A protein surface rich in lysine and arginine poses a double problem: a binder must accommodate the charged tips of these flexible side chains while covering their hydrocarbon stems. The site considered here, on a putative DNA-binding phage-related protein from Providencia, set such residues among a tyrosine, an aspartate and a few aliphatic groups.

Target sequence: MKNDDLALVSLADLKAELLQDNEVQQRYLELQVRKALIYDLKSARIAKKLTQSQVADRMHTQKQNVSRLEQGEFDPKLGTLLKYAEAVGGRITVDFSQK

Starting antibody Fv: VH: QVQLVQSGAEVKKPGASVKVSCKASGYTFTSDDINWMRQAPGQGLEWMGWIRTFYGSSTYADKFQGRVTFTLDTSISTAYMELSRLRSDDTAVYYCARVAIDDDDYRVYWGQGTLVTVSS VL: DVVMTQSPLSLPVTLGQPASISCRSSQSLGRDGDPISIHWYLQKPGQSPQLLIYLTSNRYSGVPDRFSGSGSGTDFTLKISRVEAEDVGVYYCMQDDDGLYTFGQGTKLEIK

Predicted structure:
Amino acid sequence: MKNDDLALVSLADLKAELLQDNEVQQRYLELQVRKALIYDLKSARIAKKLTQSQVADRMHTQKQNVSRLEQGEFDPKLGTLLKYAEAVGGRITVDFSQK
Amino acid sequence: QVQLVQSGAEVKKPGASVKVSCKASGYTFTSDDINWMRQAPGQGLEWMGWIRTFYGSSTYADKFQGRVTFTLDTSISTAYMELSRLRSDDTAVYYCARVAIDDDDYRVYWGQGTLVTVSS
Amino acid sequence: DVVMTQSPLSLPVTLGQPASISCRSSQSLGRDGDPISIHWYLQKPGQSPQLLIYLTSNRYSGVPDRFSGSGSGTDFTLKISRVEAEDVGVYYCMQDDDGLYTFGQGTKLEIK
Repeated sequence: MKNDDLALVSLADLKAELLQDNEVQQRYLELQVRKALIYDLKSARIAKKLTQSQVADRMHTQKQNVSRLEQGEFDPKLGTLLKYAEAVGGRITVDFSQK
Repeated sequence: QVQLVQSGAEVKKPGASVKVSCKASGYTFTSDDINWMRQAPGQGLEWMGWIRTFYGSSTYADKFQGRVTFTLDTSISTAYMELSRLRSDDTAVYYCARVAIDDDDYRVYWGQGTLVTVSS
Repeated sequence: DVVMTQSPLSLPVTLGQPASISCRSSQSLGRDGDPISIHWYLQKPGQSPQLLIYLTSNRYSGVPDRFSGSGSGTDFTLKISRVEAEDVGVYYCMQDDDGLYTFGQGTKLEIK
């Protein structure tokens, strides 16, 4: 028996830690997708030359809500994203194509 | 406090390449795109294209398609413009620029410019 | 592609007199409800371009009120009500209404 067999019990604990690392990695990927969506929405606002106040007016909300949304530091409600997209002349759709 | 600081002047021979850097500070680099312009001596401003700093994807003006490449190093908040197969008419000052439109503010930030001289 | 055409290309002006620079686009600019995305820059000798007027008629921060911009459709104008010595340089109009940047040829303003 290798004296490393006691380390194999420790290896079971290390596998549990790796599973926690995978959850961290998955949350990181989810954050990147959210940041990409926010980036695209802001880019559309800039392309239309709209201020945050003008978008907020179209959304019937306060400008600080638009500012916080564009910072990308929280998970916004879907309804808020849909209102933002409409305010900048766009739509949010689901794409099932695999190209 | 937003700054775009470009690399120094360069002298190149025809047929060579040049790579100009543009280091950004004072904002989140990947939140806004970087535009590249140039101006030959005694000539007007020309847009060369832009790079989307979040995606790293670029749009090039038709005149420069095939000769120019934009790249990024987001770890040091730096954009690069590389122009290949240089000719004497590529002698110009090259600029990077960022447009920001927030609340009631429309802001344009230009780098200081980089003179590239192409001569035999 | 949108082409921007400036006139005049050279503009000698007496100090204290008004100046007017014209810029014409090859196609109509602007869309329903959106700001018309045409801008005016001044480039002084040895300097980077500085923004004067954005979105047709808005003065950039720190720009004196003797500068004004106007226009619609294909015709746009920059006016200086009283030219001062510091106004010398080359003026450019620029559009990005189609997502591509297009500059006019420039108008060199000089004091007679």

Residues are numbered sequentially along each chain. All structures and binding effects were estimates from a predictive model, and none was measured.

Initially, the heavy chain lay along the target helix bearing Y39 and D40, while the light chain gathered around target K48 and the loop residue K49. Each mutant was compared with its parent, the best design so far, and only improvements were carried forward.

## Mutant 1

Carrying heavy-chain I101T and light-chain S37F, the binder was predicted to bind less well than its parent. The isoleucine had rested against target I46, K49 and T51, and the serine against K49. No reliable complex emerged, but threonine may have offered too little nonpolar surface, or phenylalanine too much bulk.

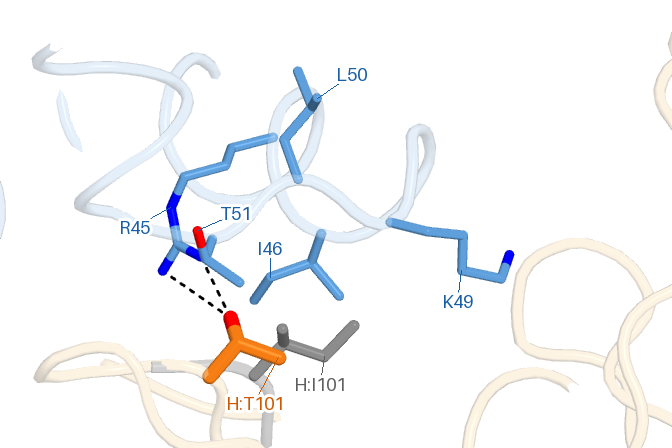
Heavy-chain I101T is shown with the old side chain in gray, the new in orange, and target residues including I46, K49 and T51 in blue. Throughout, dashed lines are the polar contacts of just the one model drawn; only those that persist from model to model count as bonds in the text.

## Mutant 2

The modelled interaction with the heavy-chain R52Y/D103N mutant was essentially unaffected. Tyrosine kept arginine's contact with target Y39 but lost its salt bridge to D40 and hydrogen bond to S43. Asparagine preserved the backbone hydrogen bond to target T51.

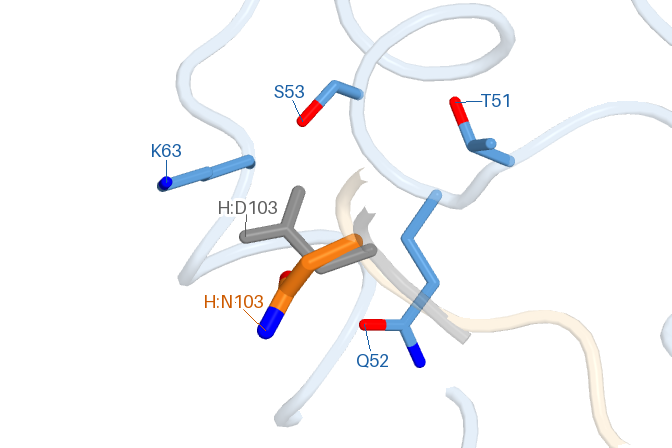
Heavy-chain D103N appears beside target T51, Q52, S53 and K63.

## Mutant 3

When heavy-chain D32T and light-chain D34Y were introduced, predicted binding improved. The aspartates gave up salt bridges to target K42 and K48, respectively. Threonine only grazed K42 and I46, whereas tyrosine lay against K48 and L50, plausibly covering more hydrocarbon. Heavy-chain D102 took over the K42 bridge and light-chain G33 gained a backbone hydrogen bond to target R58, although bonds to target S43 and T51 were lost. The pair entered the parent together.

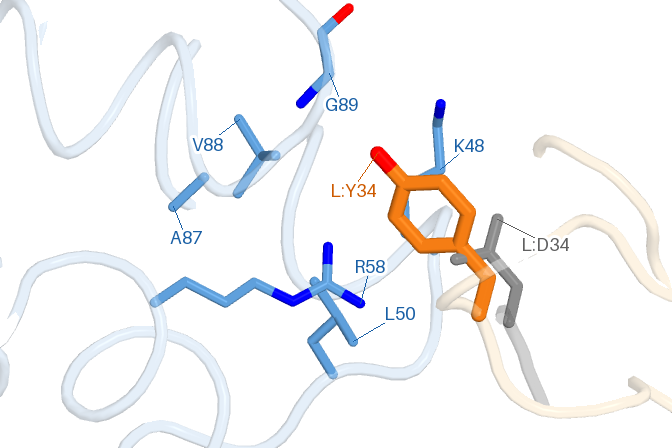
Light-chain D34Y is shown with target K48, L50 and R58.

## Mutant 4

Modelling suggested that, with heavy-chain F54D and light-chain G33F, the binder lost much affinity. Its placement became uncertain. Aspartate probably could not replace a ring that had covered target K35, A36 and Y39, and phenylalanine may have crowded the backbone's approach to target R58.

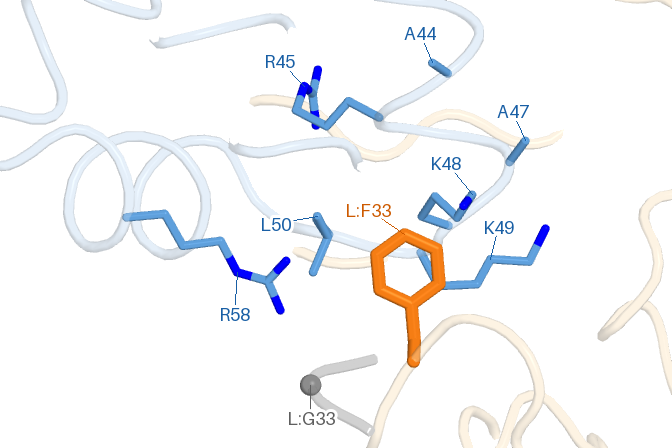
Light-chain G33F is laid onto the parent's pose near target K48 and R58.

## Mutant 5

With heavy-chain R52N/Y55F, the binder was severely impaired in predicted binding. Both original residues had touched target Y39 and bonded to D40. The mutant could not be placed reliably, but shortening one side chain and removing the other's hydroxyl may have left that carboxylate without a partner.

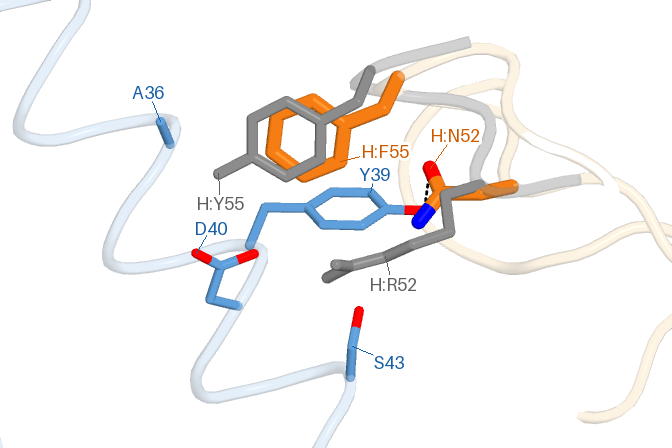
Heavy-chain R52N/Y55F appears with target A36, Y39, D40 and S43.

## Mutant 6

The computed interaction suffered greatly with heavy-chain Y55R and light-chain Y34D. One tyrosine had lain against target Y39 and D40, the other against K48 and L50. Losing either ring could have mattered, and no dependable structure distinguished them.

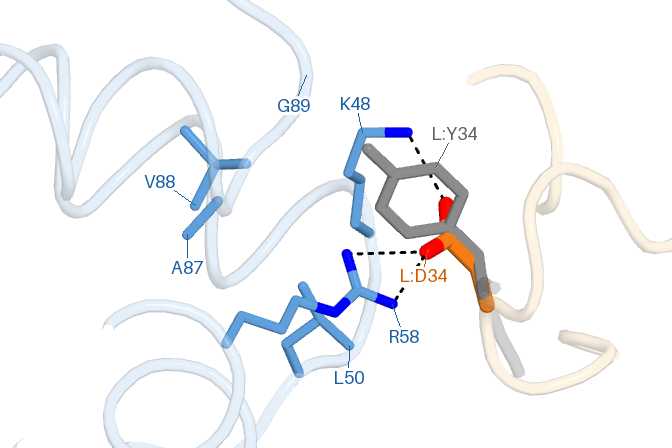
Light-chain Y34D is shown near target K48, L50 and R58.

## Mutant 7

Introducing light-chain P35Y/H39Y weakened predicted binding sharply. The proline had touched target K49, while the histidine had made no steady contact. The larger side chains may have reshaped their loop, although the mutant's geometry remained unresolved.

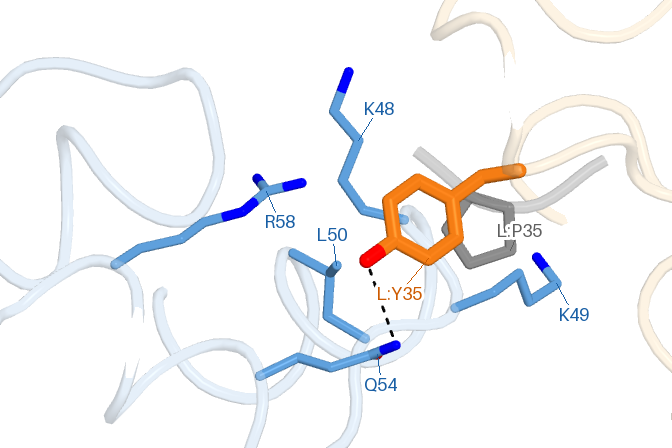
Light-chain P35Y appears beside target K48, K49 and L50.

## Mutant 8

Modelling indicated a large loss of affinity with heavy-chain T30V and light-chain L55E, and gave no trustworthy complex. The threonine had merely brushed target Y39, but the leucine had flanked K49. Although glutamate complements lysine's charge, nonpolar cover may have mattered more here.

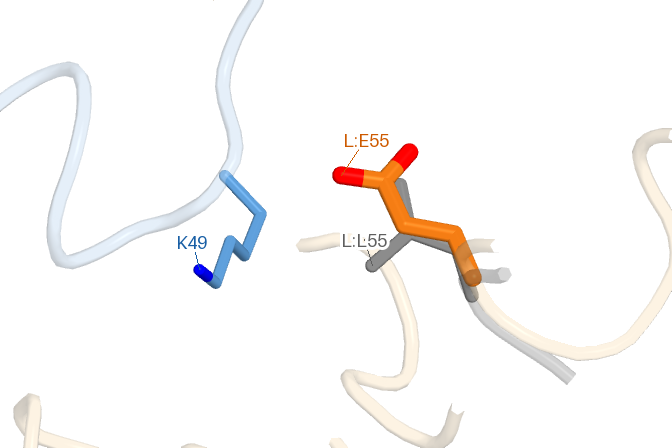
Light-chain L55E is shown with target K49.

## Mutant 9

Carrying light-chain Y34Q/D96Y, the binder was expected to bind far more weakly. The substitutions removed both the ring over target K48 and L50 and the carboxylate paired with K49. Either loss was a plausible cause, but the new contacts could not be established.

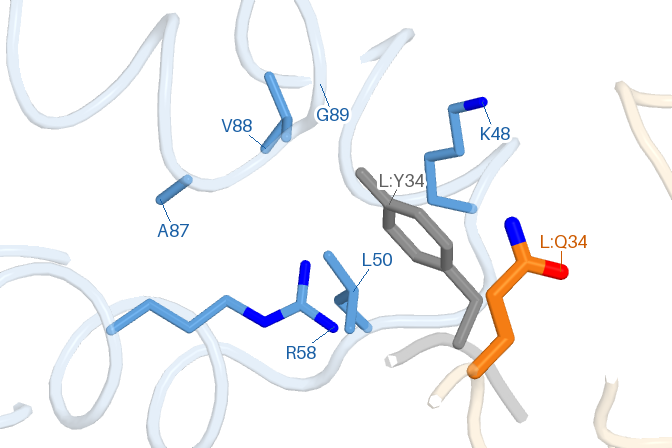
Light-chain Y34Q appears near target K48, L50 and R58.

## Mutant 10

The predicted interaction suffered with heavy-chain R52H and light-chain D98F, and the binding orientation was uncertain. Histidine may have reached target Y39 and D40 less well than arginine. The aspartate had lacked a steady partner, so contacts did not reveal its role.

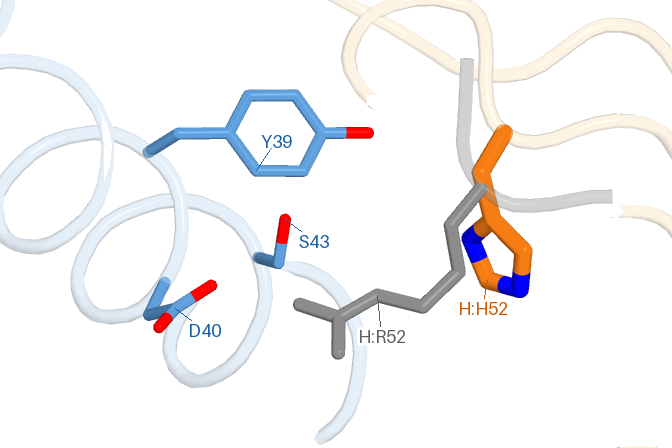
Heavy-chain R52H is shown with target Y39, D40 and S43.

## Mutant 11

When light-chain S37A/D98E was introduced, computed binding improved. Alanine kept serine's contact with target K49, and glutamate just reached target A47, where aspartate had made no steady contact. Removing a hydroxyl beside the lysine stem may have helped, though these small differences explained little. This mutant became the parent.

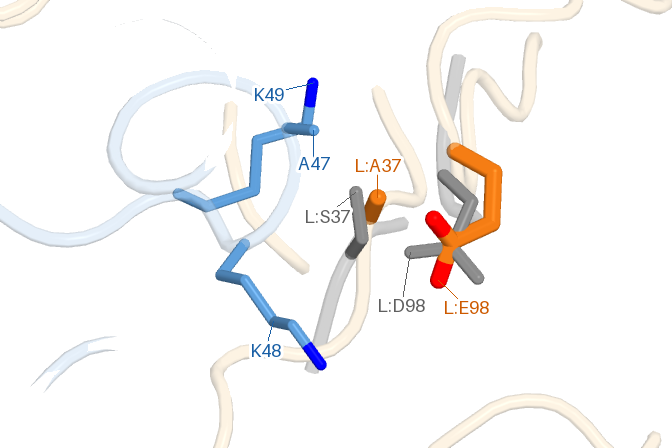
Light-chain S37A/D98E appears beside target A47, K48 and K49.

## Mutant 12

Modelling suggested that heavy-chain R52L with light-chain G33R cost much affinity. Leucine could not reproduce arginine's polar bonds to target D40 and S43, and the new arginine may have repelled target R58, which glycine had lightly touched. No reliable structure tested either explanation.

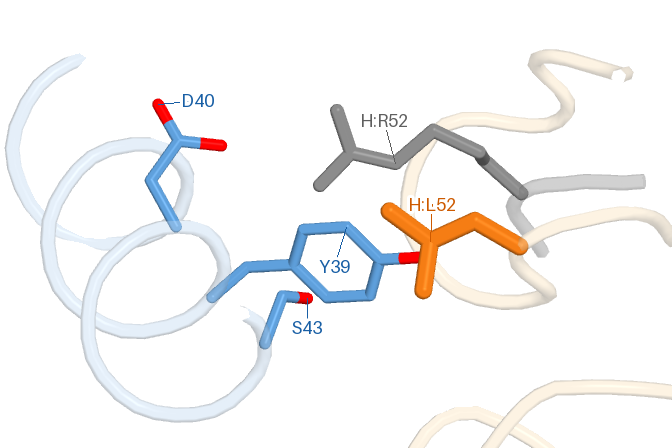
Heavy-chain R52L is laid onto the parent's pose beside target Y39, D40 and S43.

## Mutant 13

Bearing heavy-chain D105T/Y106F, the binder improved in predicted binding. Neither original residue had held a steady target contact, and afterward only the phenylalanine grazed K49. The benefit was perhaps indirect: neighboring heavy-chain D104 exchanged a hydrogen bond to target T51 for one to the Q52 backbone and settled against K63. Both substitutions were carried forward.

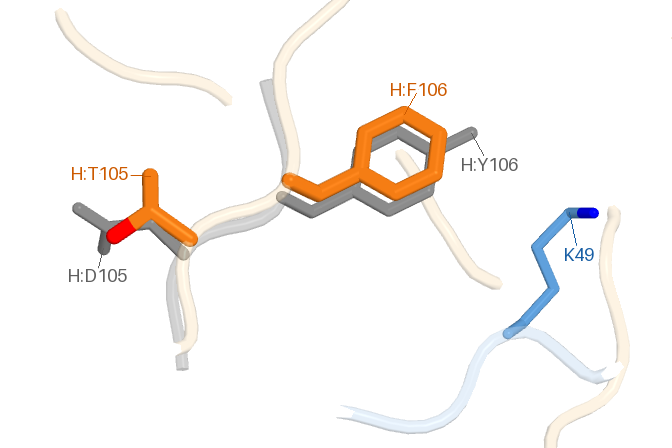
Heavy-chain D105T/Y106F is shown with target K49.

## Mutant 14

The modelled interaction with the heavy-chain T30I/D102R mutant suffered. Isoleucine, like threonine, only brushed target Y39. Arginine forfeited the salt bridge to target K42 and skimmed R45, T51 and Q52, while heavy-chain D104 lost its bonds to the target backbone. Charge reversal beside basic residues was the likelier cause.

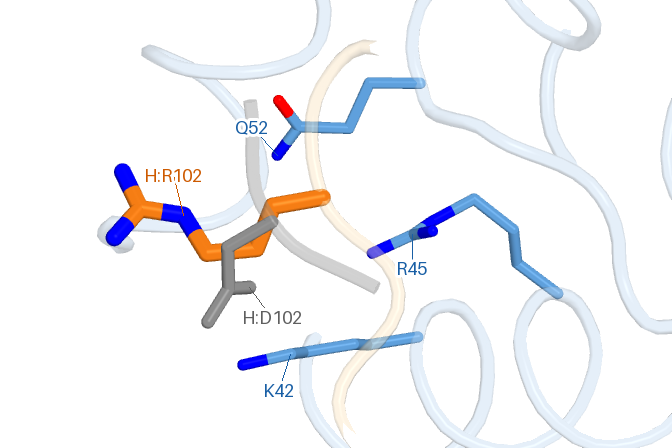
Heavy-chain D102R appears with target K42, R45 and Q52.

## Mutant 15

When heavy-chain Y55R and light-chain Y34D were introduced into the newer parent, predicted binding weakened. Arginine kept contact with target Y39 and bridged to D40, but lost A36, and heavy-chain R52 lost its own D40 bridge. Aspartate paired with target K48 and R58 but abandoned L50. The new ion pairs apparently did not repay the lost aromatic contact.

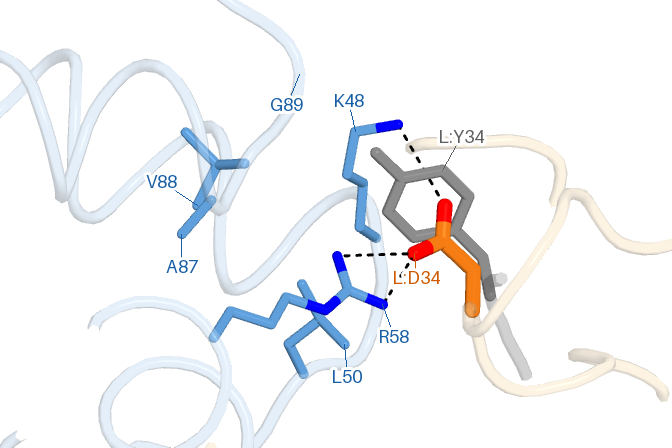
Light-chain Y34D is shown beside target K48, L50 and R58.

## Mutant 16

Modelling suggested that the binder lost affinity upon heavy-chain Y55I/D102E. Isoleucine gave up tyrosine's contacts with target Y39 and D40 and scarcely reached A36. Glutamate kept aspartate's charge but not its salt bridge to target K42, suggesting that length mattered too. New hydrogen bonds elsewhere to target Y39 and S43 evidently did not compensate.

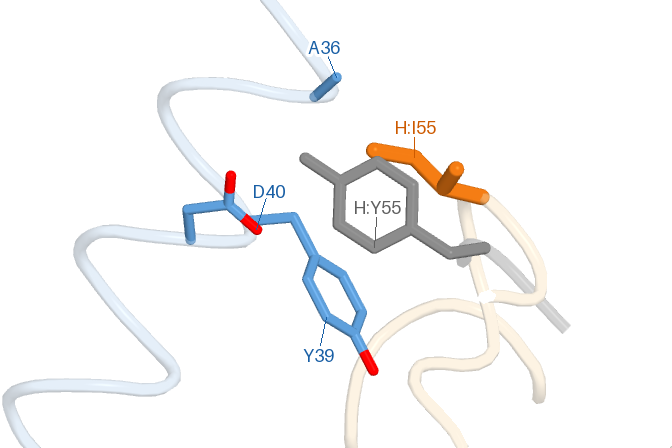
Heavy-chain Y55I appears with target A36, Y39 and D40.

## The resulting design

Mutant 13 was the best overall, combining heavy-chain D32T/D105T/Y106F with light-chain D34Y/S37A/D98E. It was predicted to bind far better than the starting Fv, with moderate confidence in the interface.

Final sequence: VH: QVQLVQSGAEVKKPGASVKVSCKASGYTFTSTDINWMRQAPGQGLEWMGWIRTFYGSSTYADKFQGRVTFTLDTSISTAYMELSRLRSDDTAVYYCARVAIDDDTFRVYWGQGTLVTVSS VL: DVVMTQSPLSLPVTLGQPASISCRSSQSLGRDGYPIAIHWYLQKPGQSPQLLIYLTSNRYSGVPDRFSGSGSGTDFTLKISRVEAEDVGVYYCMQDDEGLYTFGQGTKLEIK

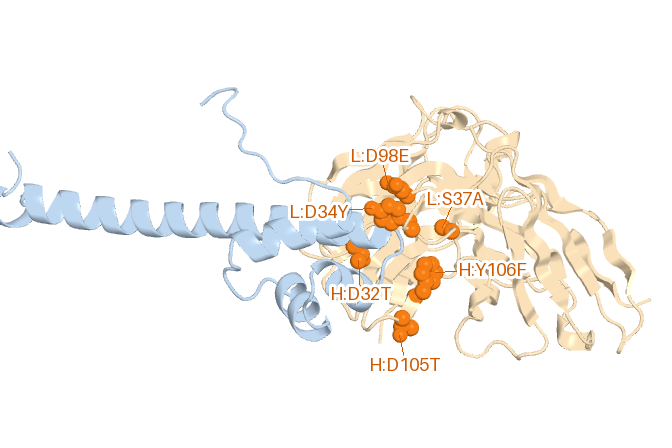
The whole complex shows the target in pale blue, the binder in pale orange, and side chains that differ from the start as orange spheres.

Along the target helix, the predictions favored aromatic heavy-chain F54 and Y55 around Y39, with a polar partner for D40. Heavy-chain position 52 accepted arginine or tyrosine, and nonpolar I101 covered target I46. In the light chain, they favored Y34 over target K48 and L50, glycine at 33, and P35, L55 and a small residue at 37 around target K49. Carboxylates completed the interface: heavy-chain D102 and D103 paired with target K42 and K63, light-chain D96 and E98 paired with target K49 and K48, and heavy-chain D104 bonded to the target backbone.

The predictions disfavored mutants that traded contacting rings for charges, added bulk at light-chain 33, 35 or 37, or altered heavy-chain D102. Because substitutions came in pairs, these preferences remained inferences, but together they pointed to nonpolar cover for the target's lysine stems and well-placed acids at their tips.